# A minibinder against a DUF2249 protein

An arginine projects from a helix of the target, a DUF2249 domain-containing protein from Hyphomicrobiales. An 86-residue minibinder lays its strands across this helix and reaches the neighbouring strand and loops. All structures and binding effects here are computed predictions, not experimental findings.

Target sequence: MTTQPLEPLDVRTIPPVVRHATIFGIMERLSPGDAFRIVNDHDPAPLRRQIEARYPGAYSWDYIVQGPEIWQVEIGRNEAGDDGHAADCGGHDEGHSCTCGH

Starting binder: SPQYIGGAIVLPIAEIRSRTGKEEIKAAIVIIPAKSEREAYRKLRRLIRWLRRRGYYKVVVVFIIHDPRNRILEVLLFFYRPRPPQ

Backbone model:
């Protein structure tokens, strides 16, 4: 049996005043390995940047539909043991300007 | 499409893919017009009972935001029920 496609969150239908709280509220309640989809009328790249800034490496972002009129993205909560690679930047740095720890 | 349930407006917003596939998990924004906080919570409880009668054994209130200017409560709910076996 094939699984049904996920019904996406149409961001355009969320009242603007709670739009951010709704998306982050859903994200923060996902168990590792769970996901949901969003639909928007433009590339939600600013949201992607906010997610990565607030939760580095904790969420996946996969474009399902890439415009130009309709953009659909799947946002997933990564399994435990995700990349955590931020600590790597100082170990093999060619310059001396990197401040990451070893 | 919005649904009206017990004086609450339910905006169907997302299905959550569960890793196991054994549960149907949905998230919805609910808009509850009410003249008082007491009335708003009464309507919310009626909605939760309605969900339970439809097999949603677990309902989680993620947030509640009061909008006193418009006399409404905005609520994000998660609700869960078993997915039937094939």
């Amino acid at each position: 049996m094939t699984t049904q496609p996920l019904e996406p969150l149409d961001v355009r239908t969320i009242p603007p005043v709670v739009r951010h709280a709704t998306i982050f509220g859903i994200m923060e309640r996902l168990s590792p390995g769970d996901a949901f989809r969003i639909v928007n009328d433009h590339d939600p790249a600013p949201l992607r940047r906010q997610i990565e800034a607030r939760y580095p490496g904790a969420y996946s972002w996969d474009y399902i539909v890439q415009g130009p009129e309709i953009w659909q993205v799947e946002i997933g909560r990564n399994e435990a043991g995700d990349d955590g690679h931020a600590a790597d930047c100082g170990g093999h740095d060619e310059g001396h300007s990197c401040t990451c720890g070893h | 499409s919005p649904q009206y349930i017990g004086g609450a407006i339910v905006l169907p917003i997302a299905e959550i893919r569960s890793r196991t596939g054994k549960e149907e998990i949905k998230a919805a924004i609910v808009i509850i017009p009410a003249k008082s906080e007491r009335e708003a919570y009464r309507k919310l409880r009626r909605l939760i009972r309605w969900l339970r009668r439809r097999g949603y054994y677990k309902v989680v209130v993620v947030f509640i935001i009061h909008d006193p200017r418009n006399r409404i409560l905005e609520v994000l709910l998660f609700f869960y029920r078993p997915r039937p076996p094939q």

Each candidate makes one substitution in the baseline, the best binder so far.

## The target's strand and helix

Does Arg17Leu impair binding to the target?

Prediction: Yes, binding is impaired. Binder Arg17 rests against target Leu6, pairs backbones with Ala35 and forms a salt bridge with Glu74. Leucine cannot supply that charge, a plausible cause, though the candidate has no reliable pose.

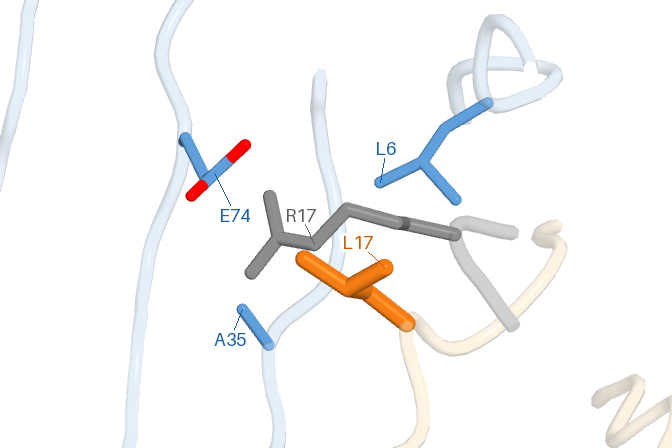
Arg17Leu, with the old side chain gray, the new one orange, and target Leu6, Ala35 and Glu74 blue. Dashes in these pictures mark polar contacts in a single prediction; some don't hold up in repeat predictions, and the text doesn't count them.

Would Ala27Lys help or hurt the interaction?

Prediction: Hurt, severely. Binder Ala27 sits against Ile26 on the target helix. The candidate cannot be placed confidently, but a long, charged side chain probably suits this close, nonpolar contact poorly.

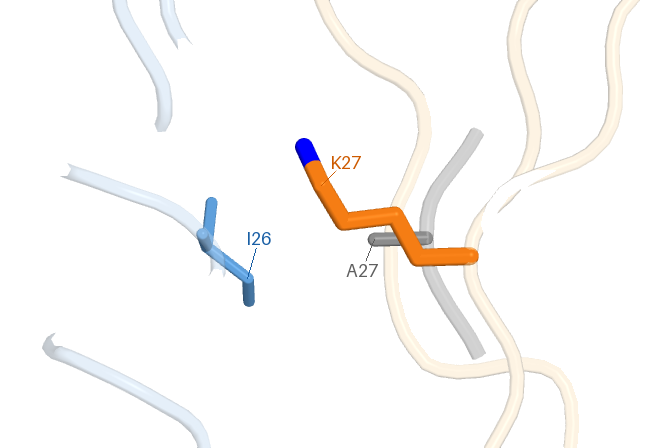
Ala27Lys beside target Ile26.

What happens to binding when the binder carries Ala27Arg?

Prediction: Binding probably deteriorates sharply. Again the pose is uncertain. Arginine shares lysine's length and charge, and either property could be unwelcome against target Ile26.

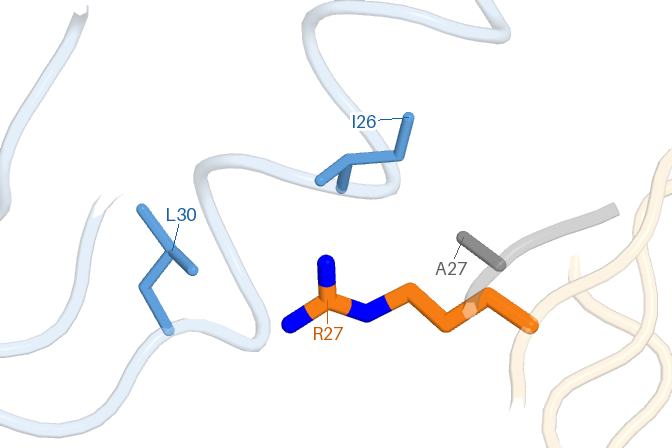
Ala27Arg with target Ile26 and Leu30.

What happens to affinity when Arg17Met is introduced?

Prediction: Affinity falls, so the starting binder remains the baseline. No dependable pose emerges. Methionine is flexible like arginine but uncharged like leucine, which again suggests that the salt bridge to target Glu74 matters.

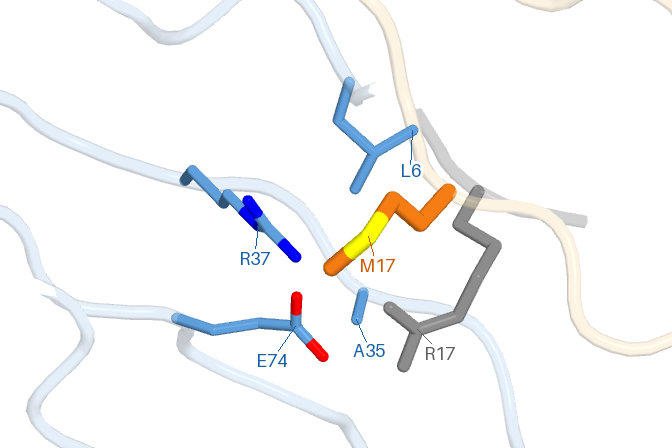
Arg17Met laid onto the earlier pose, with target Leu6, Ala35, Arg37 and Glu74.

## The helix and surrounding loops

Which binds more tightly, the Ile29Leu candidate or the baseline?

Prediction: The candidate, by far, and it becomes the baseline. Isoleucine leans on target Thr22, whereas leucine grazes Ile14, Pro15, Val18 and Thr22. Branching farther from the backbone may fit better, but such light contacts do not explain the size of the gain.

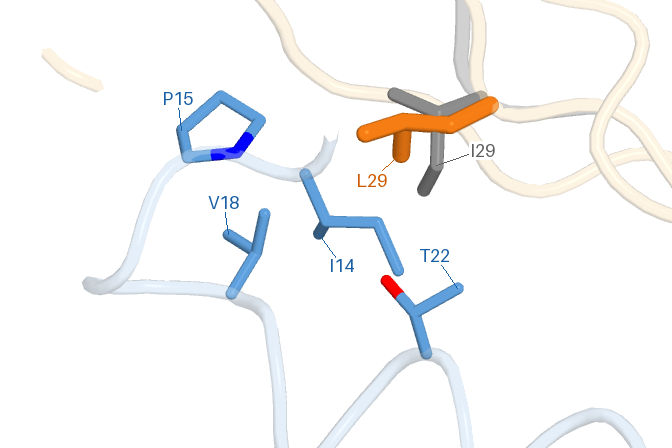
Ile29Leu among target Ile14, Pro15, Val18 and Thr22.

Does Arg19Ile affect how the binder holds the target?

Prediction: It seems to: binding weakens greatly. The hydrogen bond to target Asp34, made through the binder's backbone, survives. The contact with target Gly33 and the salt bridge with Glu79 disappear, and the missing charge is the likely cause.

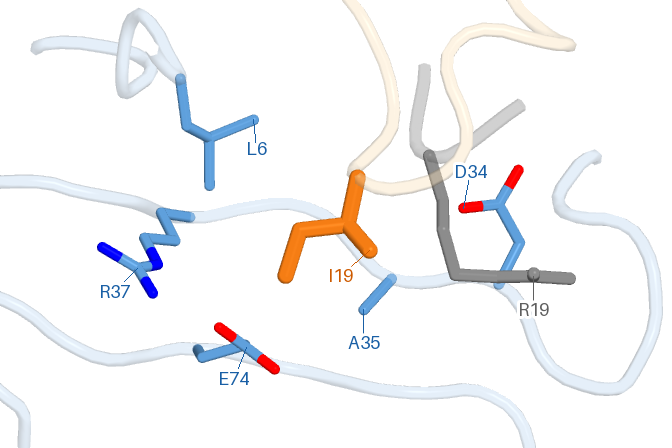
Arg19Ile, with the old binder laid onto the new pose, near target Leu6, Asp34, Ala35, Arg37 and Glu74.

Does Glu74Val in the binder impair binding?

Prediction: No, it improves binding and is carried forward. Both side chains lie against target Val18. Valine presumably gives that nonpolar residue a better partner than glutamate, whose charge is costly to shield from water.

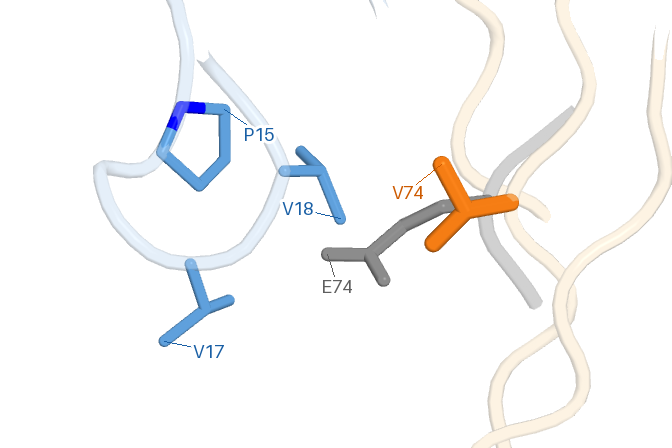
Glu74Val with target Pro15, Val17 and Val18.

Would Phe63Ile help or hurt the interaction?

Prediction: Hurt, by a wide margin. Binder Phe63 covers target Ala21 and Thr22, while isoleucine only brushes Ala21 and Gly25. These small helix residues probably leave room that the broad ring fills and isoleucine cannot.

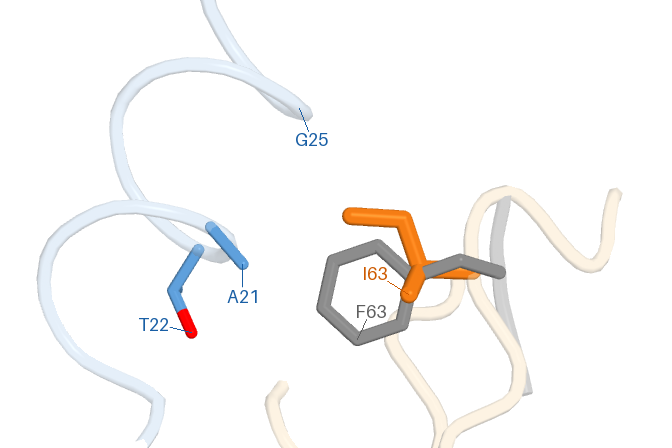
Phe63Ile facing target Ala21, Thr22 and Gly25.

## The helix arginine and the binder's loops

What happens to binding when the binder carries Val60Phe?

Prediction: Binding probably stays level, and valine remains. Either residue lies against target Arg29. Neither the added bulk nor a new contact between binder Arg17 and target Thr3 brings an evident benefit.

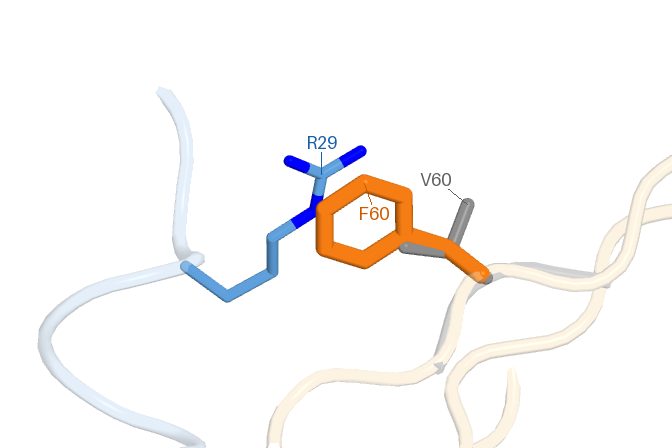
Val60Phe beside target Arg29.

What happens to affinity when Ile13Pro is introduced?

Prediction: Affinity rises, and Pro13 joins the baseline. Both residues only skim target Glu7 and Pro8, so contacts do not explain the result. Proline restricts the backbone and may steady the binder loop just before a contacting strand.

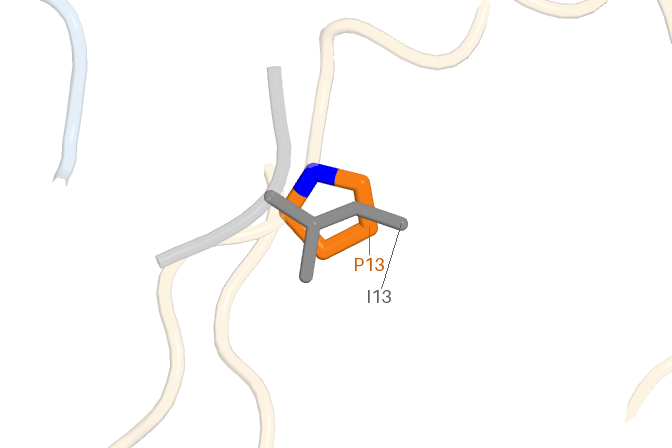
Ile13Pro, with no target residue close enough to draw.

Which binds more tightly, the Val60Gln candidate or the baseline?

Prediction: Neither; they look equivalent, so valine stays. Glutamine replaces packing against target Arg29 with a hydrogen bond to it. Such a bond may gain little because both partners can also bond to water.

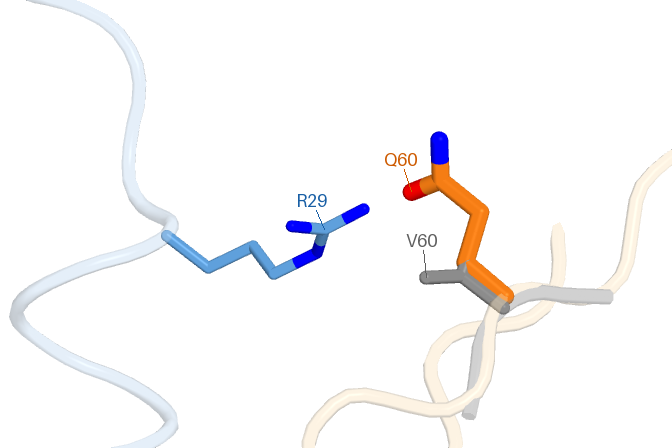
Val60Gln beside target Arg29.

Does Lys35Arg affect how the binder holds the target?

Prediction: It doesn't appear to, and lysine stays. Neither residue makes a lasting target contact from this loop. Elsewhere, binder Glu15 gains a hydrogen bond to the backbone of target Glu7, without apparent benefit.

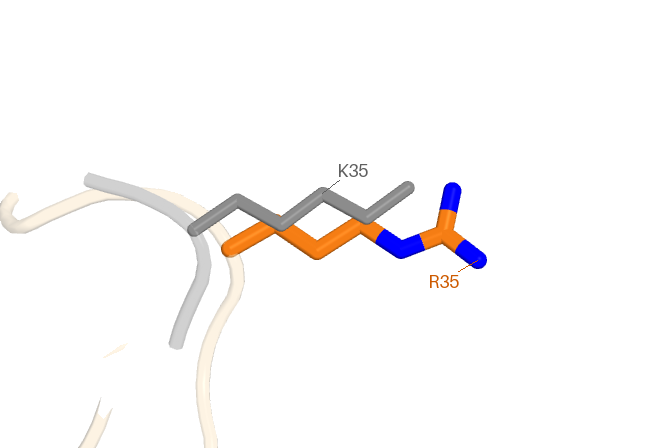
Lys35Arg, with no target residue close enough to draw.

## The target's loops and helix face

Does Val74Tyr impair binding to the target?

Prediction: No; binding is left intact, and valine is retained. Tyrosine extends the contact from target Val18 to Pro15 and Val17, while binder Leu29 and Ile65 also settle against Val18. An uncharged partner for this patch appears sufficient, with extra coverage adding little.

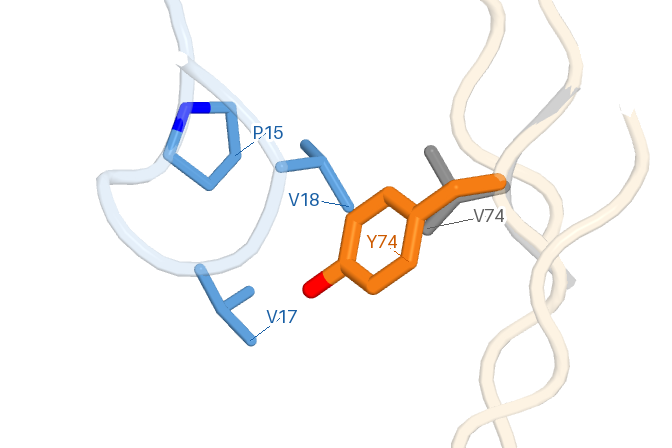
Val74Tyr with target Pro15, Val17 and Val18.

Would Arg19Lys help or hurt the interaction?

Prediction: Neither, really, so arginine stays. Lysine preserves the hydrogen bond to target Asp34 and the salt bridge with Glu79, and also rests against Glu79. Set beside the isoleucine candidate, this points to positive charge as the useful feature.

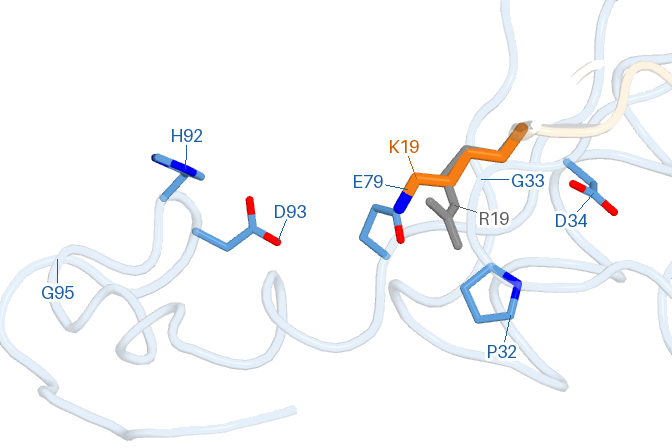
Arg19Lys near target Pro32, Gly33, Asp34 and Glu79.

What happens to binding when the binder carries Leu29Ile?

Prediction: Binding probably deteriorates greatly, so leucine stays. Isoleucine keeps the contact with target Thr22 and adds Ile14, while binder Glu15 and Leu73 gain contacts too. However, binder Ile16, Val60 and Val74 lose their respective contacts with target Phe36, Arg29 and Val18. Isoleucine's shape may shift how the whole sheet sits.

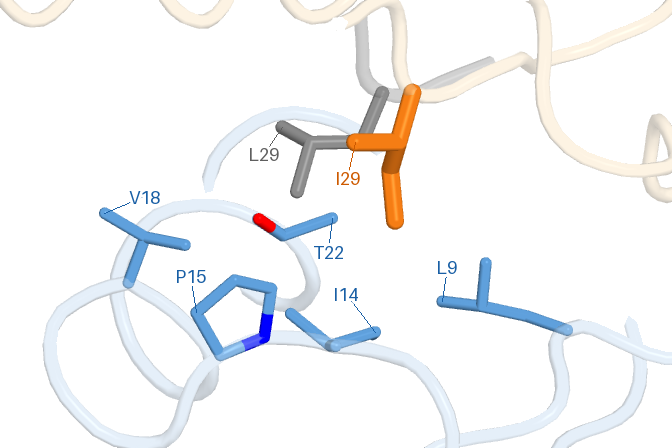
Leu29Ile among target Leu9, Ile14, Pro15, Val18 and Thr22.

What happens to affinity when Phe78Met is introduced?

Prediction: Affinity holds steady, and phenylalanine stays. The ring meets target Ile26 and Arg29, whereas methionine meets only Arg29. Among other shifts, binder Ile16 trades target Phe36 for Ile26 and Asp34, so gains and losses may cancel.

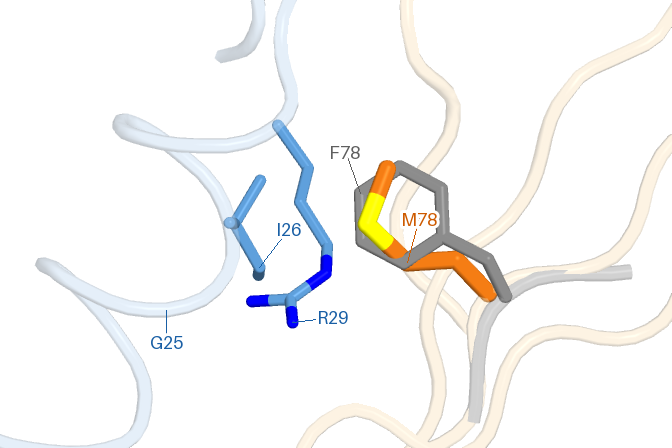
Phe78Met with target Gly25, Ile26 and Arg29.

Which binds more tightly, the Ala14Arg candidate or the baseline?

Prediction: The baseline does, by far. Alanine sits against target Leu9. Arginine keeps that contact and adds a salt bridge with target Glu7 and a hydrogen bond to the backbone of Pro8. Yet binder Glu15 loses both its packing and its backbone pairing with target Glu7. The larger side chain probably pries the backbones apart, costing more than its new bonds return.

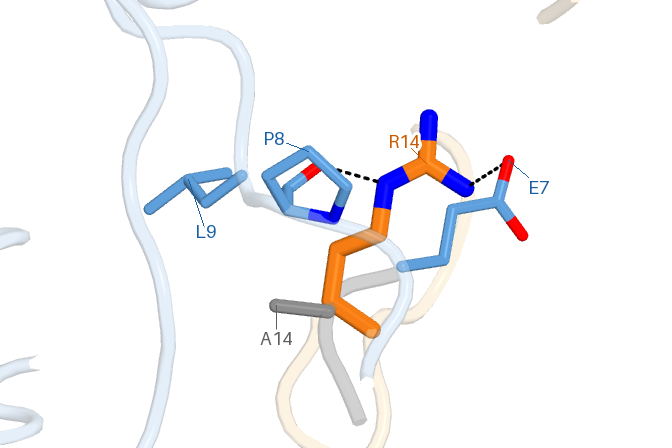
Ala14Arg with target Glu7, Pro8 and Leu9.

## The whole interface

The best design carries Ile13Pro, Ile29Leu and Glu74Val. It has a confidently modelled interface and is predicted to bind far better than the start.

Final binder: SPQYIGGAIVLPPAEIRSRTGKEEIKAALVIIPAKSEREAYRKLRRLIRWLRRRGYYKVVVVFIIHDPRNRILVVLLFFYRPRPPQ

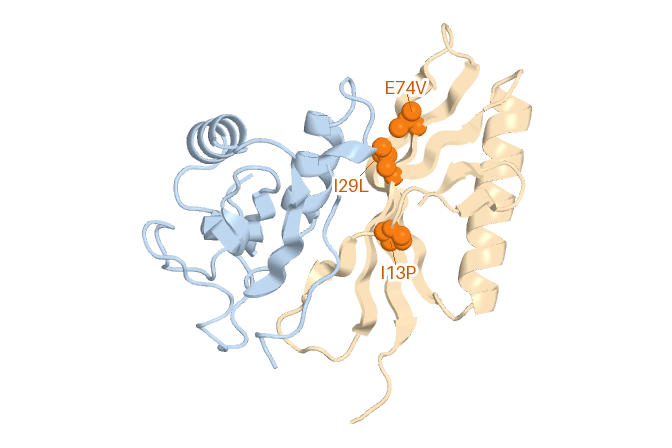
The final complex, with the target pale blue, the binder pale orange, and the side chains from Ile13Pro, Ile29Leu and Glu74Val as orange spheres.

What does this target want from a binder?

The predictions favor a closely fitted, nonpolar face over the target helix. On the binder, that means small Ala27 against target Ile26, Leu29 against Thr22, aromatic Phe63 over Ala21 and Thr22, and valine or tyrosine at position 74 against Val18. Binder Ile16, Val62 and Leu76 add packing, though no candidate tests them.

Beside that face, the predictions favor arginine at binder position 17 for target Glu74, and arginine or lysine at 19 for target Glu79. They also favor proline at 13 and alanine at 14, next to where binder Glu15 pairs backbones with target Glu7. Binder positions 35, 60 and 78 tolerate the alternatives tried, even though 60 and 78 touch the target's prominent Arg29.

They disfavor long, charged side chains at binder positions 14 and 27, loss of positive charge at 17 or 19, isoleucine at 29 or 63, and glutamate at 74.